Target, a GOLPH3/VPS74 family protein from Nocardia: MNLLTGDLMLLLLDELTGHSLTDSTRTPRVLAGAVLLDLIDAGAIRLTGPGDAAKPGRIVVSANRSADPILGDALARIDVAGPMKARAAIEKLSKGLQPKVLHRLADEGLVRVEHHRVLGVFPRTAWVPSEYREELRDRLTPPFAHPDRAVEPRAAALISLLSAADAAPKVFPDRDRREVRQRAKEIAAGDWAAKAAREAVQAVDAALTAAVVLSAAATGSA

Starting design, a 64-residue minibinder: PSEEEKELKKKLWKILKEATDYHQEVLGEVENNGGKATEEQARNIKMLKAIIAITIALIQKLSQ

Backbone model:
């Protein structure tokens, strides 16, 4: 897969277990951030500037179309909604995205499906990545091994989105976690899609934690 | 508390963590699917809620 969102999904899979290195709220949102960057690279969307009628920094559809099924669906969702902030686009594009990316990776032979169980009873699908995942991780190593060198733009995009999910140390477990986290944050400091993804993740994490606690309390009172 | 009670409490905390983590995962999957749980997901959420509540109640009793 030549999409950033596909490469990001692979990096977020544990190489042995095939379970996500981050939780189910962070993953879809950083994948959506990658889709936004893929759409800009394809010329399908742009950010508004001073000469536009909408406020600067909004996402708008360009005249271009994408033949890619994942990008095409995302573009259609943006087109219907009109100009929007990056965070709003992240939320809209994240719905249903992760299964689409995973199934496409499986169809391409980049992951294989395994059937696991939680607590011995709950079925859970695992997506065990191919060796291509480790090749991809190795291509992202230079920014950490050689911090004085310029970072290749595709590597910067992927590392920025890993930082938004706080997943970079888990992708590079053989390096110092504190140093990896800090370097990834430095690389991410100008990436508007990663910033929007991080903000969306933070807003949802608190709500889901509260729902679990309230659900347990309500069951006990019944 | 006895050493047996401390060991049981550790096991209950491990169960609570695993159940809570998976409950959050399933809720996230429902959100990612437009907010509608499948019948299997709804059953799993109901079972997970019960496991969590019972485990919390047992931990609370051992902490008295």
């Amino acid at each position: 897969m030549n999409l950033l969102t596909g490469d990001l999904m692979l990096l977020l899979l544990d190489e042995l277990t095939g379970h996500s290195l981050t939780d189910s709220t962070r993953t879809p949102r950083v994948l959506a951030g990658a889709v936004l960057l893929d759409l800009i690279d394809a010329g399908a969307i742009r950010l508004t500037g001073p000469g536009d009628a909408a406020k600067p920094g909004r996402i708008v559809v360009s005249a271009n179309r994408s033949a890619d099924p994942i990008l095409g669906d995302a573009l259609a969702r943006i087109d219907v909604a009109g100009p929007m902030k990056a965070r709003a686009a992240i939320e809209k594009l994240s719905k249903g995205l992760q299964p689409k990316v995973l199934h496409r990776l499986a169809d391409e032979g980049l992951v294989r499906v395994e059937h696991h169980r939680v607590l011995g009873v709950f079925p859970r699908t695992a997506w065990v990545p191919s060796e291509y995942r480790e090749e991809l991780r190795d291509r992202l190593t230079p920014p950490f091994a050689h911090p004085d060198r310029a970072v290749e733009p595709r590597a910067a995009a992927l590392i920025s989105l890993l930082s938004a999910a706080d997943a970079a140390p888990k992708v590079f477990p053989d390096r110092d976690r504190r140093e990896v986290r800090q370097r990834a944050k430095e690389i991410a400091a100008g990436d508007w899609a990663a910033k929007a993804a991080r903000e969306a993740v933070q807003a949802v994490d608190a709500a889901l934690t509260a729902a679990v606690v309230l659900s347990a309390a309500a069951t006990g009172s019944a | 508390p006895s050493e047996e009670e401390k060991e049981l409490k550790k096991k209950l905390w491990k169960i609570l963590k695993e159940a809570t983590d998976y409950h959050q995962e399933v809720l996230g999957e429902v959100e990612n699917n437009g907010g509608k749980a499948t019948e299997e997901q709804a059953r799993n959420i109901k079972m997970l809620k019960a496991i969590i509540a019972i485990t919390i109640a047992l931990i609370q009793k051992l902490s008295q």

The site has two parts. In one, target residues Val118, Phe122, Pro123 and Arg124 lie in strands, with Leu119 in a loop, and present a largely nonpolar surface to binder helices 1 and 2. In the other, helix 1 meets target loop residues Ser24, Lys95 and Gly96 and helical residues Pro28 and Arg29.

None of these binders has been made or assayed; all structures and outcomes are computed. Each design is built from, and compared with, the best one so far, called the template.

## Design 1

Three binder mutations are combined: Glu25→Asp, Asn44→Lys and Lys49→Phe. Glu25, in helix 1, forms a salt bridge with target Arg124; in helix 2, Asn44 rests against target Phe122 and Lys49 grazes Ser215. The calculation disfavors the set. Asp25 keeps the bridge and adds a hydrogen bond to target Ser24, Lys44 adds one to the Pro123 backbone, and Phe49 makes no lasting contact. These contacts do not explain the decline.

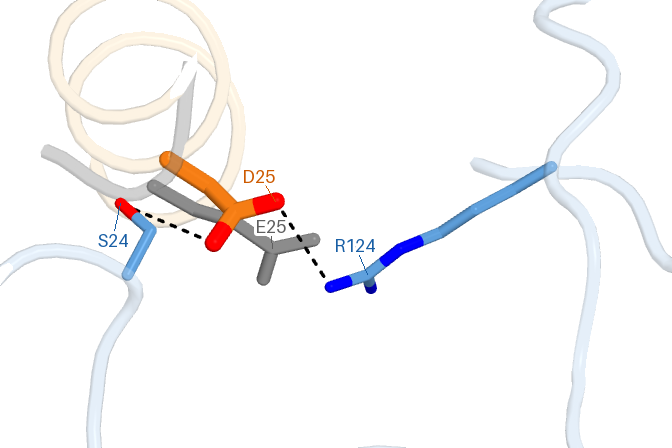
Glu25→Asp beside target Ser24 and Arg124, with the old side chain gray, the new one orange and target residues blue. Throughout, dashed lines are the polar contacts of just the one model drawn; only those that persist from model to model count as bonds in the text.

## Design 2

Tyr22→Phe alters a helix 1 ring that lies against target Val118, Phe122 and Arg124 and hydrogen-bonds to the Pro123 backbone. The mutation is favored by the calculation and enters the template. Phe22 retains the packing without the hydrogen bond, suggesting that the bond does not repay the cost of stripping water from the hydroxyl.

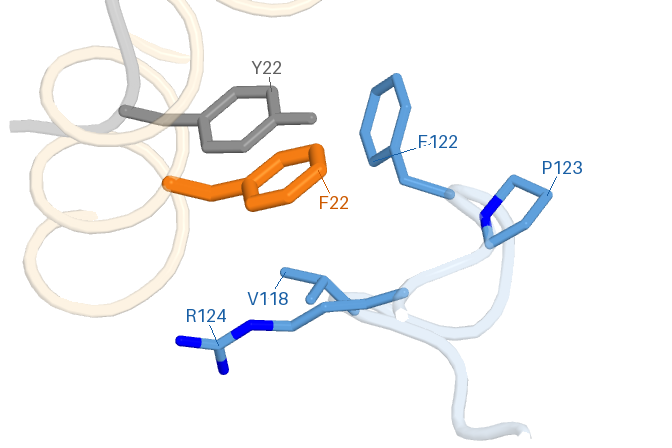
Tyr22→Phe among target Val118, Phe122, Pro123 and Arg124.

## Design 3

Glu25→Asp, now alone, shortens the side chain paired with target Arg124. The calculation is essentially indifferent, and Glu25 stays. Asp25 trades the salt bridge for another hydrogen bond to target Ser24, while binder Glu29 takes over the pairing with Arg124, which may compensate.

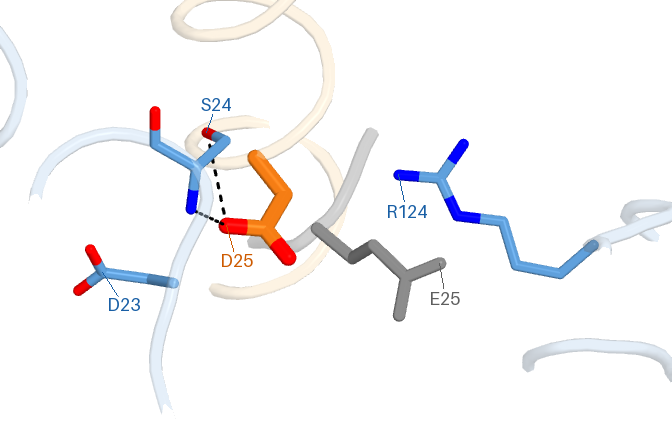
Glu25→Asp with target Asp23, Ser24 and Arg124.

## Design 4

Ile15→Tyr in helix 1 and Glu40→Gln in helix 2 replace residues that only brush target Leu119 and Pro123, respectively. The pair is neither favored nor disfavored, and is not kept. Tyr15 settles against Leu119 and Gln40 has no persistent partner, so extra packing here appears to offer little, unless the effects cancel.

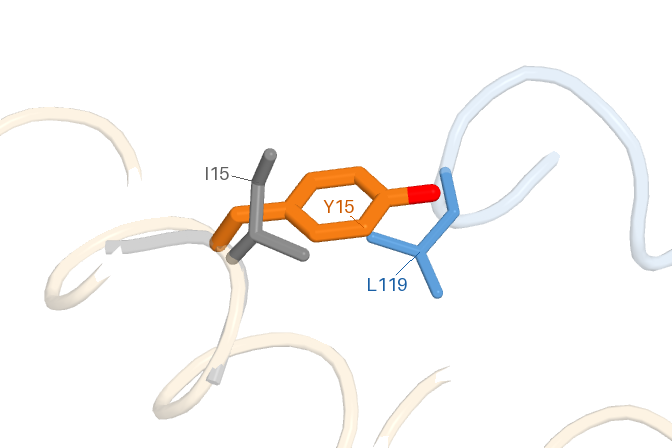
Ile15→Tyr near target Leu119, with the old binder overlaid on the new pose.

## Design 5

Phe22→Gly removes the ring contacting target Val118, Phe122 and Arg124, and Gly28→His adds a side chain where helix 1 skims Ser24. This design is strongly disfavored by the calculation. It cannot be placed reliably on the target. Lost packing, a more flexible helix or crowding at position 28 could each contribute.

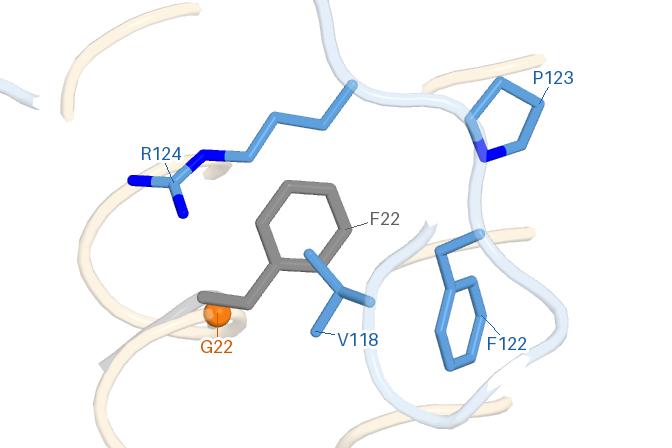
Phe22→Gly overlaid on the earlier pose, with target Val118, Phe122, Pro123 and Arg124.

## Design 6

Gly28→Tyr changes only the glycine near target Ser24. The calculation disfavors it. Tyr28 reaches target Pro28 and hydrogen-bonds to the Ser94 backbone, but the binder moves: its Glu31 loses a salt bridge to Arg29, and its Asn32 leaves Pro28 while gaining a bond to Gly96. The ring probably cannot fit without displacing the helix.

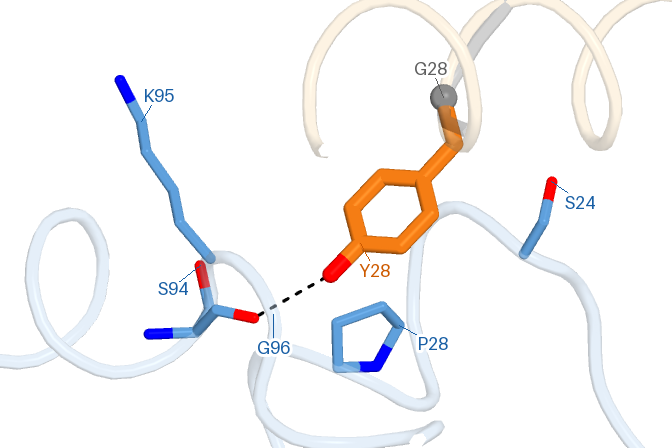
Gly28→Tyr with target Ser24, Pro28 and Ser94, the old binder overlaid on the new pose.

## Design 7

Ala19→Met enlarges a helix 1 residue in marginal contact with target Leu119. The mutation is strongly disfavored, and no dependable binding geometry emerges. Because it stands alone, it suggests that position 19 has too little room for a long side chain.

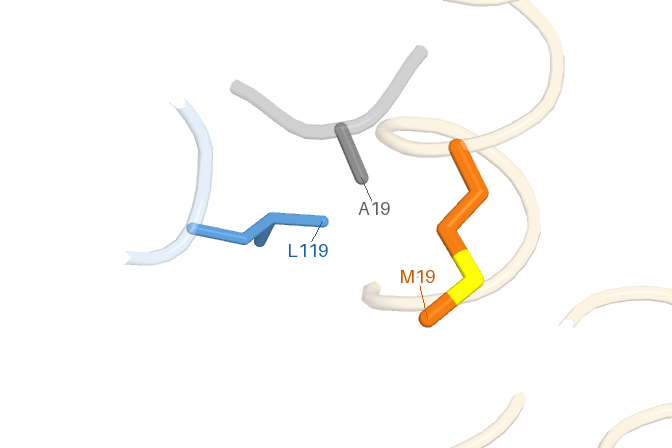
Ala19→Met beside target Leu119.

## Design 8

Phe22→Met, Asn44→Trp and Leu48→Trp change three of the binder residues surrounding target Phe122. The calculation strongly disfavors the combination and leaves the binder's position uncertain. Two tryptophans may overfill the space around the target ring, and methionine may substitute poorly for a flat aromatic face.

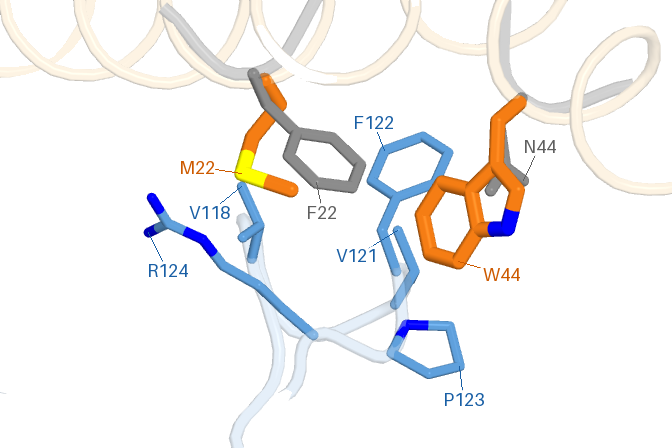
Phe22→Met and Asn44→Trp overlaid on the earlier pose, near target Val118, Phe122 and Arg124.

## Design 9

Glu25→Tyr replaces the partner of target Arg124, and Leu48→Phe enlarges a helix 2 contact with Phe122. Together they are strongly disfavored by the calculation. Without a trustworthy model of the complex, loss of the charge pair and crowding of Phe122 both remain possible causes.

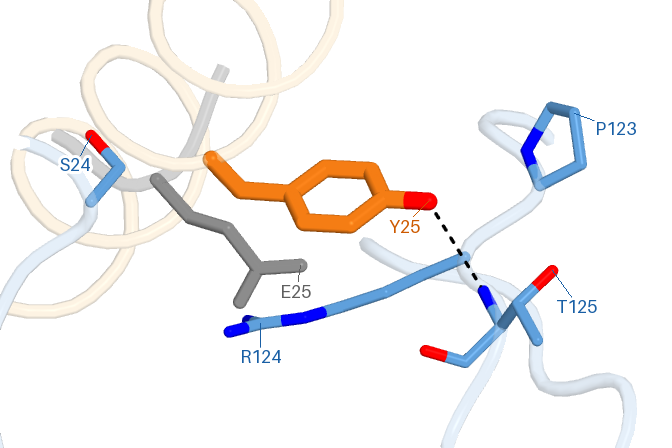
Glu25→Tyr with target Ser24, Pro123, Arg124 and Thr125.

## Design 10

Phe22→Tyr, Gly28→Asn and Met47→Ile alter two residues against target Phe122 and the glycine near Ser24. The result is strongly disfavored. Tyr22 regains its bond to target Pro123 but leaves Arg124, Ile47 stays on Phe122, and Asn28 meets Pro99. The binder is displaced and loses its hold on Arg29 and Pro28 through Glu31 and Asn32. The resemblance to design 6 hints at position 28, without isolating it.

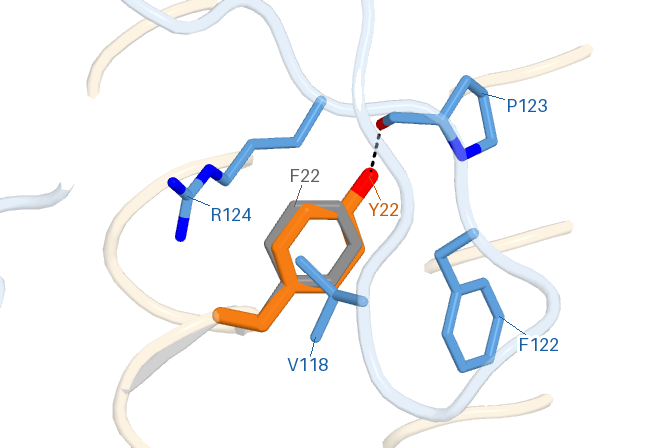
Phe22→Tyr with target Val118, Phe122, Pro123 and Arg124, the old binder overlaid on the new pose.

## Design 11

Ile15→Tyr, near target Leu119, accompanies Asn32→Gln and Asn44→Leu. Asn32, in helix 1, touches target Pro28 and hydrogen-bonds to the Ser24 backbone, while Asn44 contacts Phe122. The calculation disfavors this design. Tyr15, Gln32 and Leu44 lie against Leu119, Pro28 and Phe122, respectively, but the Ser24 bond is gone. Contacts gained elsewhere, including target Asp205 and Val212, apparently do not offset the changes.

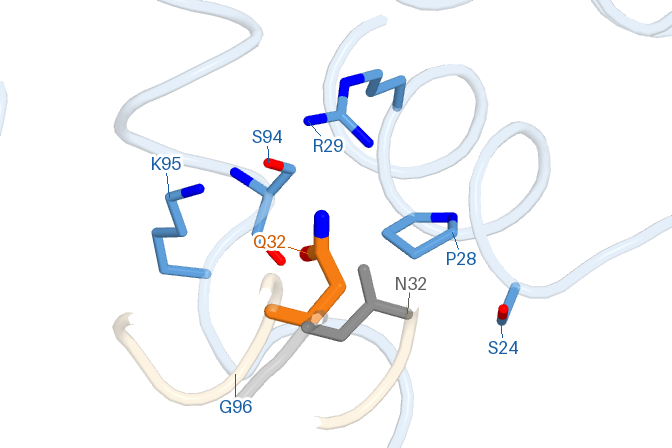
Asn32→Gln among target Ser24, Pro28, Arg29 and Lys95.

## Design 12

Ile15→Trp, Phe22→Tyr and Asn32→Trp change residues facing target Leu119, Phe122 and Pro28, respectively. The set is strongly disfavored by the calculation. Trp15 contacts Leu119 and Tyr22 bonds to Pro123, but Trp32 lies against target Pro99, Lys100 and His103 in a repositioned complex lacking the Arg29 salt bridge. Tryptophan may be too bulky for the space beside Pro28.

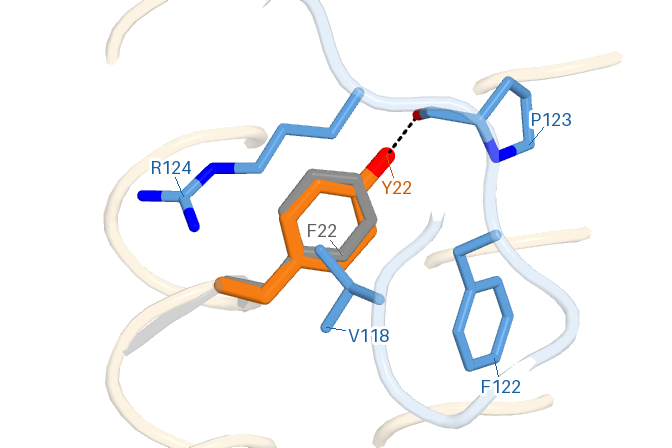
Phe22→Tyr near target Val118, Phe122, Pro123 and Arg124, the old binder overlaid on the new pose.

## Design 13

Glu25→Tyr removes the charge paired with target Arg124, while Asn44→Glu and Leu48→Met alter contacts with Phe122. The calculation strongly disfavors them as a group. Tyr25 leans on Arg124, Glu44 largely disengages, and Met48 spans Leu119 and Phe122. The binder also moves, taking Asn32 off target Pro28. As in design 9, the missing salt bridge is a plausible contributor.

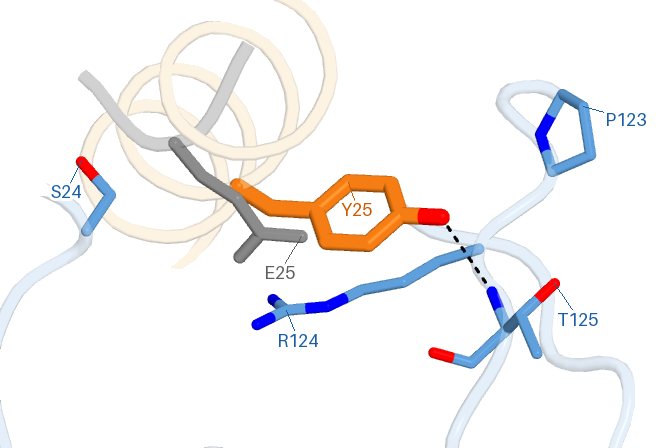
Glu25→Tyr beside target Ser24, Pro123, Arg124 and Thr125.

## Design 14

Phe22→Tyr, at the strand surface, is paired with Glu31→Ala. In helix 1, Glu31 bridges target Arg29 and Lys95, although it sits near the like-charged Glu91. This pair is disfavored. Tyr22 again bonds to target Pro123, Ala31 has no stable partner, and binder Asn32 slips off Pro28. The tyrosine is already less favored on its own, so the cost of losing the bridges is unclear.

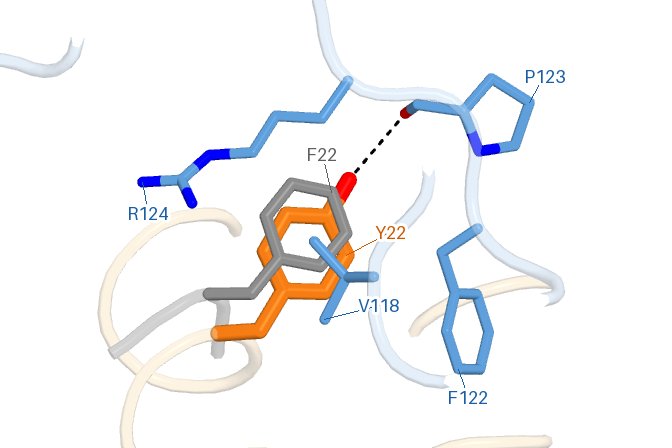
Phe22→Tyr among target Val118, Phe122, Pro123 and Arg124.

## Design 15

Glu18→Trp, Phe22→Ala and Gly28→Gln all fall in helix 1, at residues facing target Leu119, Phe122 and Ser24, respectively. The calculation strongly disfavors the design and finds no convincing placement. Like design 5, it removes the ring at 22 and enlarges position 28, which may suffice whatever Trp18 does.

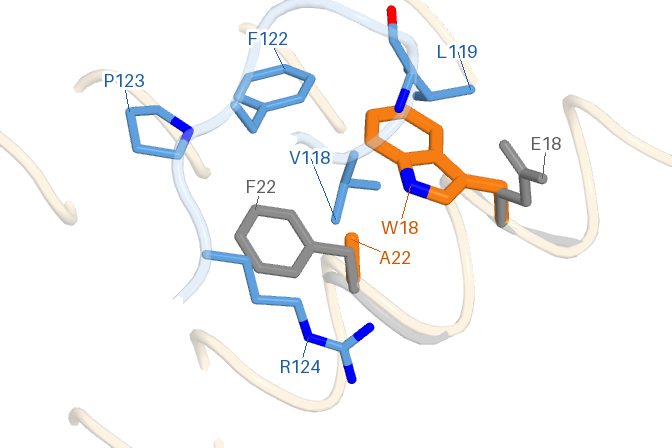
Glu18→Trp and Phe22→Ala overlaid on the earlier pose, with target Val118, Leu119, Phe122 and Arg124.

## Design 16

Glu29→Gln neutralizes a helix 1 residue that grazes target Ser24, and Asn32→Met replaces the amide that bonds to Ser24 and touches Pro28. Favored by the calculation, this design becomes the template. Gln29 remains peripheral, whereas Met32 nestles among target Pro28, Arg29, Ser94 and Lys95 and forms a main-chain hydrogen bond with Gly96. Flexible, nonpolar methionine probably suits the proline ring and the aliphatic stems of arginine and lysine, although neither mutation is tested alone.

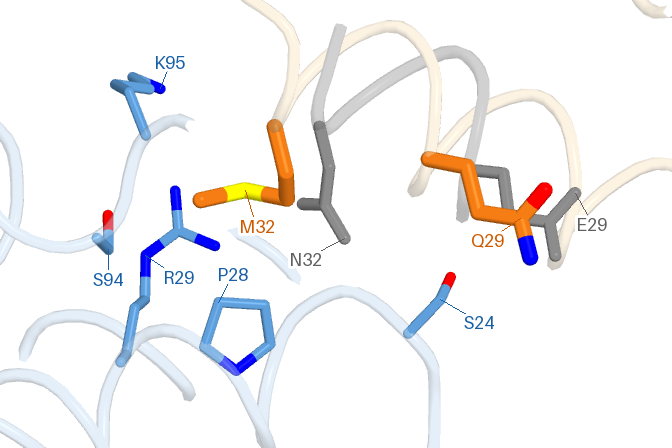
Asn32→Met and Glu29→Gln with target Ser24, Pro28, Arg29, Ser94 and Lys95.

## Design 17

Gln24→Lys, Glu40→Gln and Asn44→Asp are introduced together. Gln24, in helix 1, lightly contacts target Ser24 and Leu208, Glu40 brushes Pro123, and Asn44 rests on Phe122. The calculation favors the set, and all three pass into the template. Lys24 now lies against Leu208, presumably through its methylene chain, while the other two keep similar contacts. That packing may help, but so may the redistributed charge.

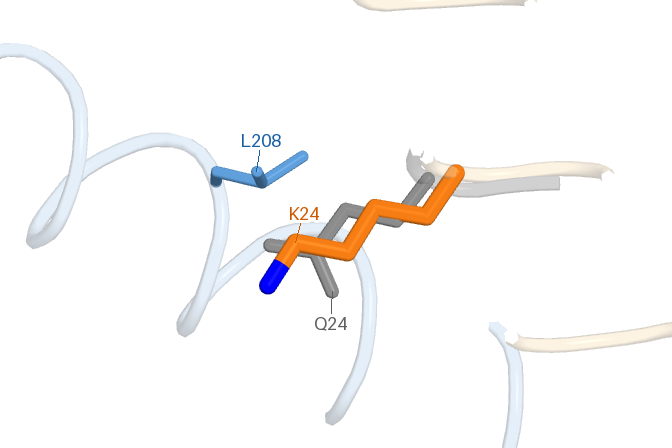
Gln24→Lys beside target Leu208.

## Design 18

Gln40→Trp and Met47→Asp alter helix 2 residues that skim target Pro123 and contact Phe122, respectively. They are disfavored by the calculation and are not retained. Trp40 finds no steady partner, and Asp47 sits against Phe122, probably a poor environment for a carboxylate. As the binder reorients, Lys24 gains polar contacts with target Asp205 and Thr209, but Met32 loses Thr25 and Arg29.

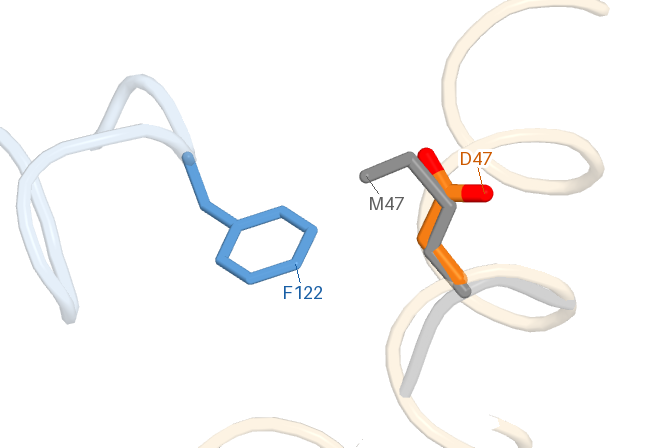
Met47→Asp near target Phe122, with the old binder overlaid on the new pose.

## Final design

Design 17 is the best overall, and the calculation strongly favors it over the start. It carries Tyr22→Phe, Gln24→Lys, Glu29→Gln, Asn32→Met, Glu40→Gln and Asn44→Asp, and its interface is predicted with confidence.

Final sequence: PSEEEKELKKKLWKILKEATDFHKEVLGQVEMNGGKATEQQARDIKMLKAIIAITIALIQKLSQ

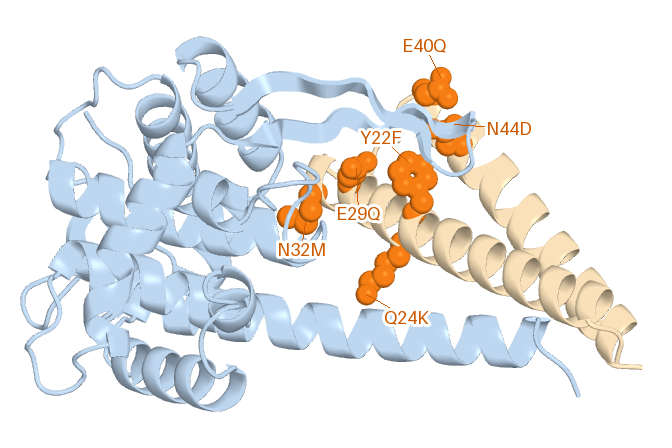
The final complex, with the target pale blue, the binder pale orange and side chains that differ from the start as orange spheres.

## What the predictions favor

At the strand surface, the predictions favor surrounding target Phe122 with binder Phe22 and the medium-sized nonpolar residues Met47, Leu48 and Ile51, with Asp44 tolerated alongside. Binder Ile15 and Glu18 cover target Leu119. Along helix 1, the preferred design has acidic side chains at 25 and 31 for target Arg124 and Arg29, a flexible nonpolar one at 32 beside Pro28, and lysine at 24 against Leu208. The last two preferences rest on combined mutations.

Binder positions 19 and 28 are best kept small, and phenylalanine is preferred to tyrosine at 22. Combined mutations also argue, less directly, against a nonaromatic residue at 22, aromatic residues at 25, 32 or 48, and aspartate at 47. New contacts alone are a poor guide, since the designs that gain them by displacing the binder are all disfavored.